# Side-chain changes in a minibinder designed against Faa4p

The starting design was a 92-residue helical minibinder modeled against the long chain fatty acid-CoA synthetase Faa4p from Mycobacteriaceae. The target sequence may represent only one domain of that protein.

Target: MPMQPTLRRAQSLRSSRTHRKSFPTIGQSFDIEVTRETSGWLIRIPEIGGVTRARHRATVELAAREYIAERTGIPIGYIAIFVARETG

Starting design: SEEEALIEAIILFALRFFEKVVRRILALPLSRGERRRIERRLREAIEAMERELRGLPDLSSEEAKERAFYIAQEEAKRRAERFVAEVRRRRQ

All structures were computed, and each effect came from comparing predicted interfaces rather than from measurement.

The binder sat on the target mainly through helices 1 and 3. On helix 1, A5, L6, A9 and I10 covered the target loop carrying F23 and I26. Binder F13, F17, V21 and I25 continued across the target strands containing S29, A80 and F82, while binder K20 and R24 formed salt bridges with target D31. On helix 3, E62, E66 and F69 met the target loop around G77 and Y78, Q73 lay against target A80, and K77 paired with target E61.

Each variant was built from and compared with the baseline, the best design so far, which was initially the starting design.

## 1. K20V

With the change K20V, the binder was predicted to bind the target less strongly. On helix 1, K20 had made a hydrogen bond to target S29 and a salt bridge with target D31. Valine is short and nonpolar and can make neither, which plausibly explained the loss, although the variant could not be placed reliably on the target.

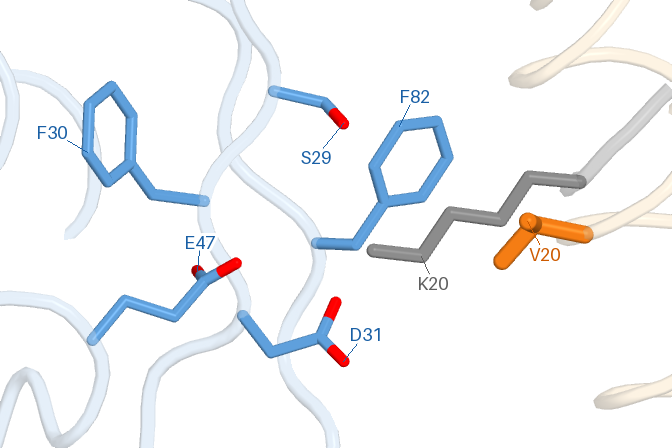
K20V is shown near target S29, D31 and F82, with the old side chain gray, the new one orange and the target's residues blue. The close-ups each come from a single predicted structure, whose polar contacts are dashed; some don't hold up in repeat predictions, and the text doesn't count them.

## 2. K20R

In the K20R variant, the predicted interaction with the target was weakened. Arginine kept the positive charge, but it is longer than lysine and ends in a broad, flat group with different hydrogen-bonding geometry. Its contacts remained uncertain. The result suggested that charge alone was not enough to suit the site beside target S29 and D31.

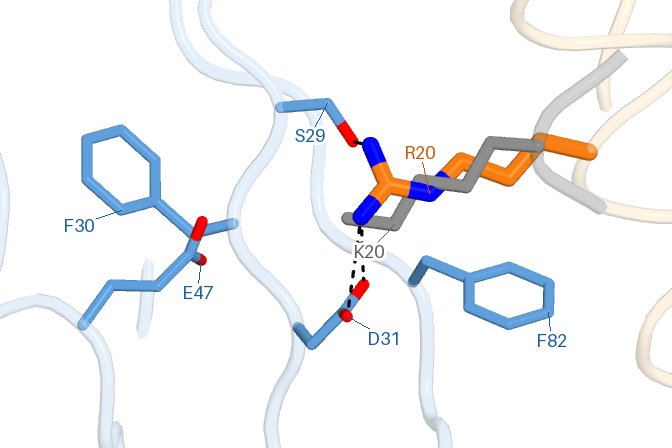
K20R is shown with target S29, F30, D31 and F82.

## 3. K77E

Set against K77E, the baseline was expected to remain the better binder. K77, on helix 3, had formed a salt bridge with target E61. No dependable arrangement emerged for the variant, but reversing the charge probably turned attraction into repulsion, in a region where binder E74 already lay close to the same target glutamate.

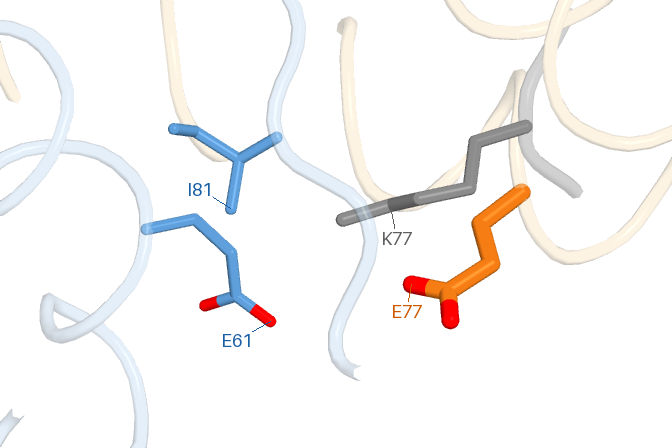
K77E is shown with target E61 and I81.

## 4. A9V

When A9V was modeled, the complex with the target was destabilized. The methyl group of A9, on helix 1, had rested against target F23 and I26. Valine is bulkier and less favorable in a helix, so either crowding or helix strain could have been responsible. The modeled placement was too uncertain to distinguish them.

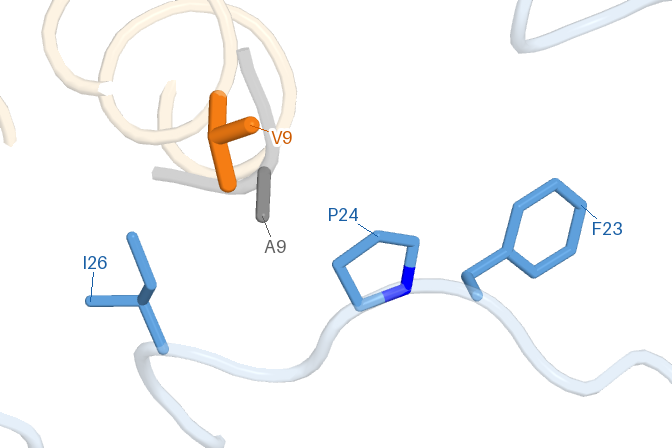
A9V is shown with target F23, P24 and I26.

## 5. L6T and K20F

The predicted outcome of L6T with K20F was a loss of binding. Binder L6 had packed against target F23, and threonine offered less nonpolar surface for that role. Phenylalanine at position 20 could not reproduce the lysine's polar bonds to target S29 and D31. The variant had no well-defined position on the target, and the loss could not be divided between these two helix 1 changes.

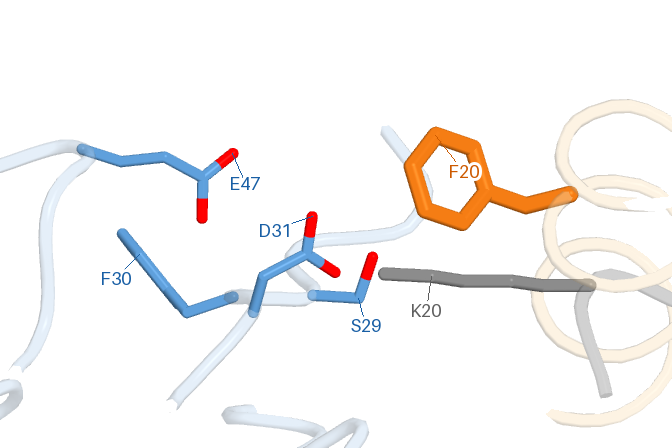
K20F is shown with target S29, F30 and D31.

## 6. A5F

Introducing A5F lowered the binder's predicted affinity. A5 sat near the beginning of helix 1, against target F23. Two aromatic rings can pack well together, but only with enough room and a suitable angle. The site may have lacked that room, though no trustworthy structure of the variant complex was available to show it.

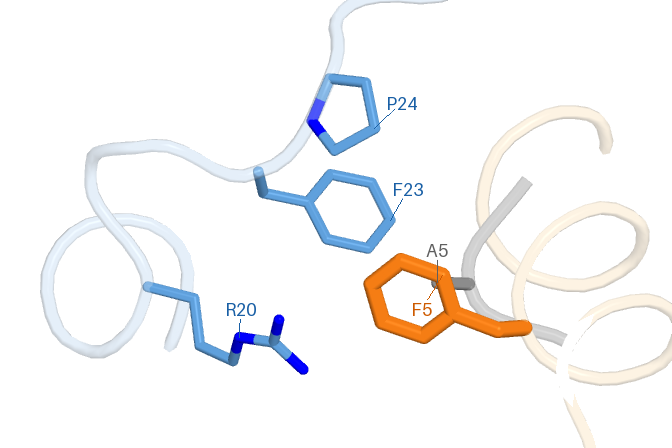
A5F is shown with target R20, F23 and P24.

## 7. K65F

Changed by K65F, the binder was expected to hold the target less strongly. K65, on helix 3, had only grazed target Y78. The change exchanged a flexible, charged side chain for a hydrophobic ring at the edge of the interface, and the resulting complex was poorly defined. So slight an original contact did not explain the loss.

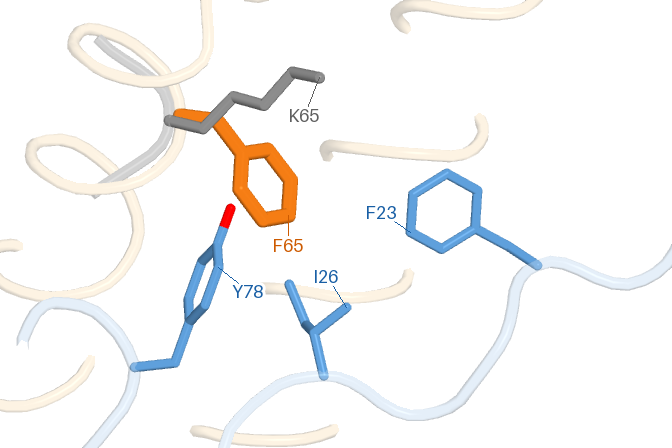
K65F is shown with target F23, I26 and Y78, with the variant laid onto the earlier design's pose.

## 8. E66K

In the E66K variant, the computed interaction was weakened. E66, on helix 3, had lain against target G77 without forming a salt bridge to the target. A longer, positive side chain may have suited this loop less well, but the lysine's contacts could not be established, and the cause remained open.

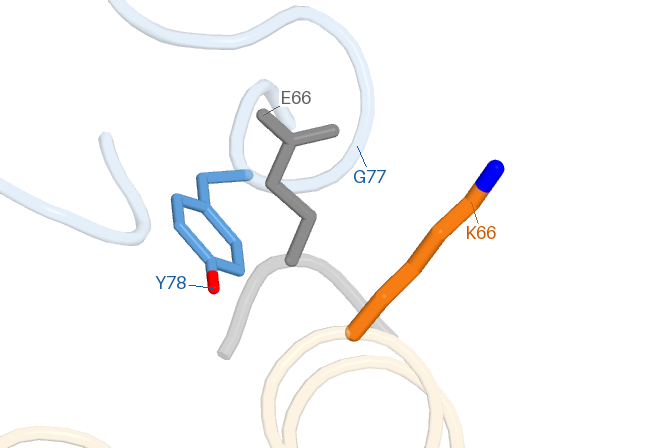
E66K is shown with target G77 and Y78.

## 9. F69W

After F69W, the baseline was still predicted to be the better binder. F69 had reached from helix 3 to two target loops, touching I26 and G27 on one and G77 and Y78 on the other. Tryptophan's larger ring system may have been hard to accommodate there, although the variant's placement was too doubtful to demonstrate a clash.

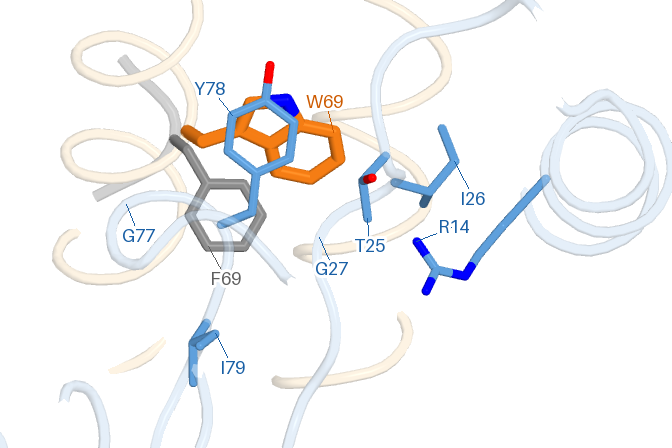
F69W is shown with target I26, G27, G77 and Y78.

## 10. K20R and L42H

When K20R and L42H were modeled together, the complex was destabilized and its geometry was unclear. K20R, beside target S29 and D31, had already been unfavorable alone. L42, on helix 2, had no consistent contact with the target. Placing the more polar histidine there did not rescue the arginine, and its own effect could not be separated.

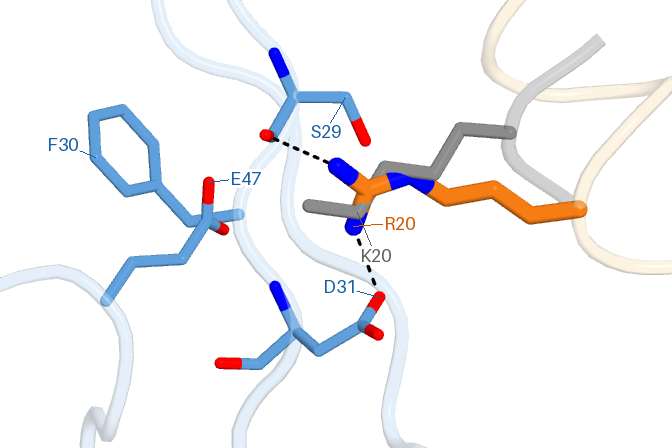
K20R is shown with target S29, F30 and D31.

## 11. E19D and R24Y

The computed outcome of E19D with R24Y was a loss of binding. On helix 1, E19 had touched target M3, while R24 had paired with target D31 and lain against target F82. Aspartate shortened the first side chain, and tyrosine removed the charge of the second. Losing the salt bridge was a plausible cause, but neither change was tested alone, and the new contacts were uncertain.

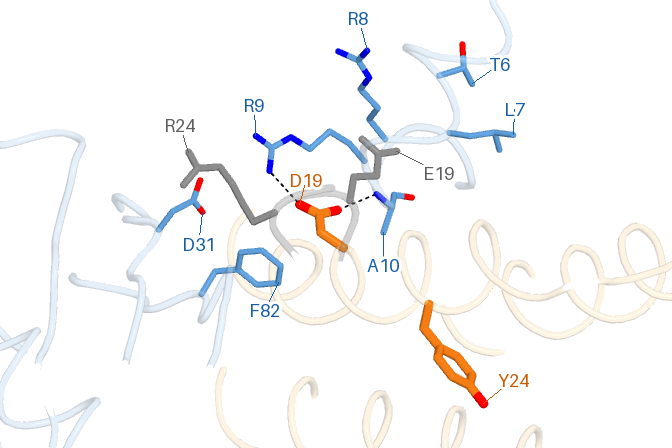
E19D and R24Y are shown with target T6 through A10, D31 and F82.

## 12. L30R

Introducing L30R lowered the expected affinity for the target. L30 lay in a binder loop and made no lasting target contact, and the variant with a charged arginine there found no convincing fit. The contacts offered no explanation, and the starting design remained the baseline.

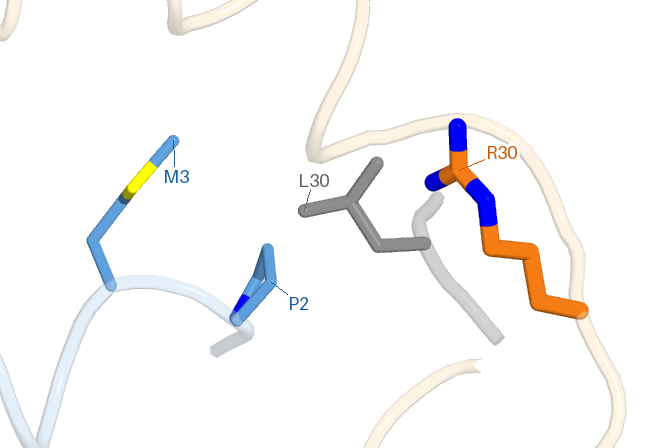
L30R is shown with target P2 and M3, with the variant laid onto the earlier design's pose.

## 13. Q73V

With Q73V, the binder was predicted to bind far more strongly. Both glutamine and valine at this helix 3 position packed against target A80, but a compact nonpolar side chain was probably a better partner for the alanine's methyl group than a long, polar one.

The binder also shifted on the target. Its F13 gained contacts with target I26 and S29, while its A5 lost contact with target F23, so part of the benefit may have come from this new seating. Q73V was carried forward into the baseline.

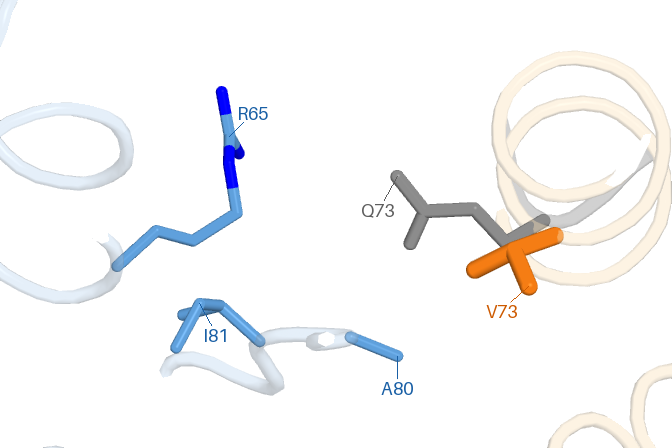
Q73V is shown with target R65, A80 and I81.

## 14. I10F and K77I

In the variant combining I10F and K77I, the predicted interaction was greatly weakened. I10, on helix 1, had packed against target I26. In this baseline, binder K77 made both its salt bridge with target E61 and a hydrogen bond to the backbone of target I81. Isoleucine could supply neither bond, and phenylalanine added bulk at position 10. Either change could have contributed, and no reliable arrangement of the complex emerged.

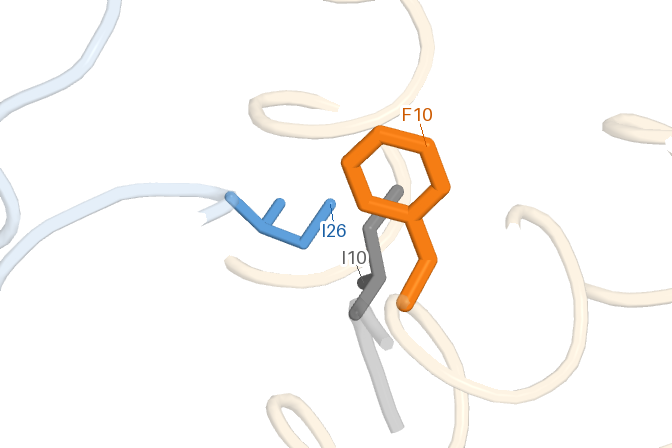
I10F is shown with target I26.

## 15. F17I

Compared with F17I, the baseline was expected to be much the better binder. The ring of F17, on helix 1, had spanned target S29, A80, I81 and F82, whereas isoleucine only brushed target S29 and A80. The binder moved, bringing its L42 against target T6, but this did not compensate. The site appeared to need the reach and flat face of the ring as well as its hydrophobicity.

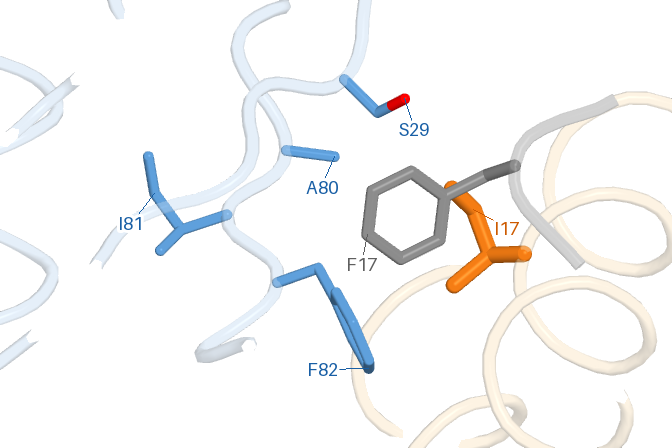
F17I is shown with target S29, A80, I81 and F82.

## 16. F69V

When F69V was modeled, the complex was strongly destabilized. In the baseline, binder F69 lay against target G27, Y78 and A80. With valine, the binder shifted, and position 69 touched target I26 and Y78. The altered seating or valine's branching close to the helix backbone may have been unfavorable, but the contacts alone did not settle the cause.

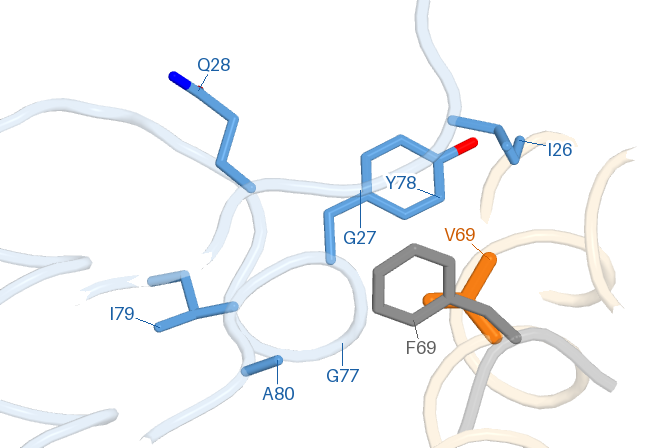
F69V is shown with target I26, G27, Y78 and A80.

## 17. E66Q

The predicted outcome of E66Q was a gain in binding. Glutamine kept the glutamate's packing against target G77 and Y78 and added a hydrogen bond to the backbone of target G77. The two side chains are almost the same size, but the amide can donate a hydrogen bond to a backbone carbonyl, which a carboxylate cannot. That difference probably accounted for the gain. E66Q joined Q73V in the baseline.

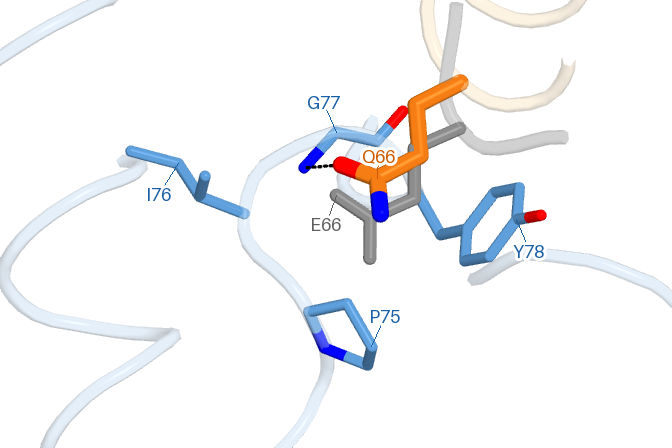
E66Q is shown with target P75, I76, G77 and Y78.

## 18. F13V and E62D

Introducing F13V and E62D sharply lowered the computed affinity. F13, on helix 1, had covered target I26 through S29 and A80, while valine made only glancing contacts. On helix 3, D62 retained the hydrogen bond that E62 had made to target Y78.

The binder shifted and its Y70 met target R65, but K20 lost its hydrogen bond to target S29, V21 left target F82, and R24 lost its salt bridge with target D31. These contacts suggested that removing the ring had unsettled helix 1, although the effects of the two changes were not isolated.

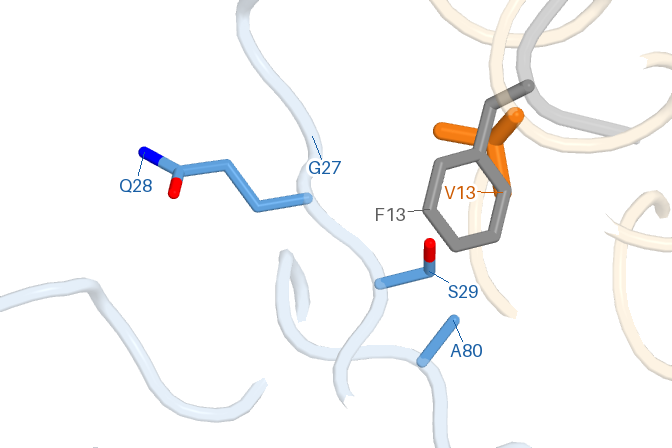
F13V is shown with target G27, Q28, S29 and A80, with the old binder laid onto the new pose.

## 19. E50M and F69A

With E50M and F69A together, the variant was predicted to outperform the baseline as a binder. E50, on helix 2, had only skimmed target T6, and methionine made no persistent target contact. A69 kept the contact with target Y78 but gave up those with target G27 and A80. The binder resettled so that its A5 and L6 met target F23, and its F13 gained target Y78 while losing target S29.

Alanine is small and favors helices, so it may have allowed a fit that the branched valine had not. However, the baseline had changed since F69V, and E50M could have acted indirectly, so the gain belonged to the pair. Both changes were kept.

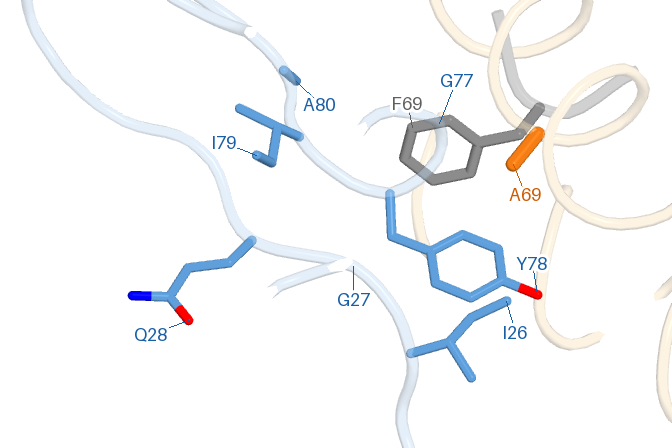
F69A is shown with target I26, G27, Y78 and A80.

## The final design

The best design carried E50M, E66Q, F69A and V at position 73 from Q73V. It was predicted to bind far better than the starting design, and its interface was modeled with confidence.

Final design: SEEEALIEAIILFALRFFEKVVRRILALPLSRGERRRIERRLREAIEAMMRELRGLPDLSSEEAKQRAAYIAVEEAKRRAERFVAEVRRRRQ

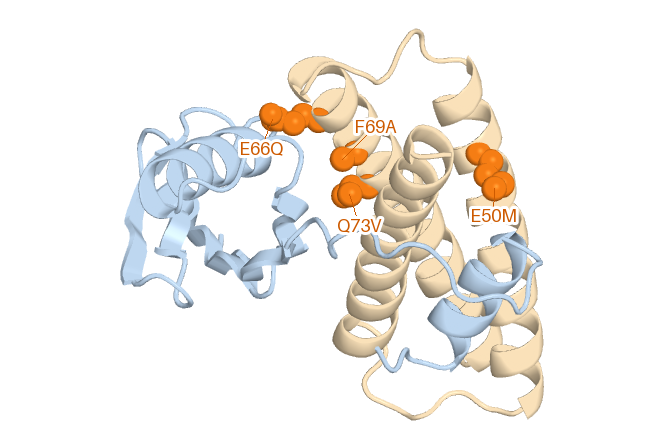
The whole final complex is shown with the target pale blue, the binder pale orange and the side chains that differ from the start as orange spheres.

## What the predictions favored for this target

The predictions favored a largely nonpolar face on binder helix 1, centered on aromatic rings at positions 13 and 17 that spread over the target surface around A80. At one end, small alanines at 5 and 9 worked with L6 and I10 to cover target F23 and I26. At the other, binder V21 and I25 met target F82. Polar contacts bordered this face: binder R16 bonded to the backbone of target I26 and G27, and binder K20 and R24 paired with target D31. At position 20, lysine was preferred even to arginine.

On helix 3, the favored residues were a compact hydrophobic valine at 73 against target A80, a positive lysine at 77 opposite target E61, and a neutral glutamine at 66, which in the final design bonded to the backbone of target I76 and G77. Position 69 followed no simple size rule. Tryptophan and valine each fared worse than phenylalanine, whereas alanine fared better when introduced with E50M.

The changes to avoid, according to these predictions, were those that trimmed the central rings of helix 1, enlarged the alanines facing target F23, or removed the positive charges facing target D31 and E61.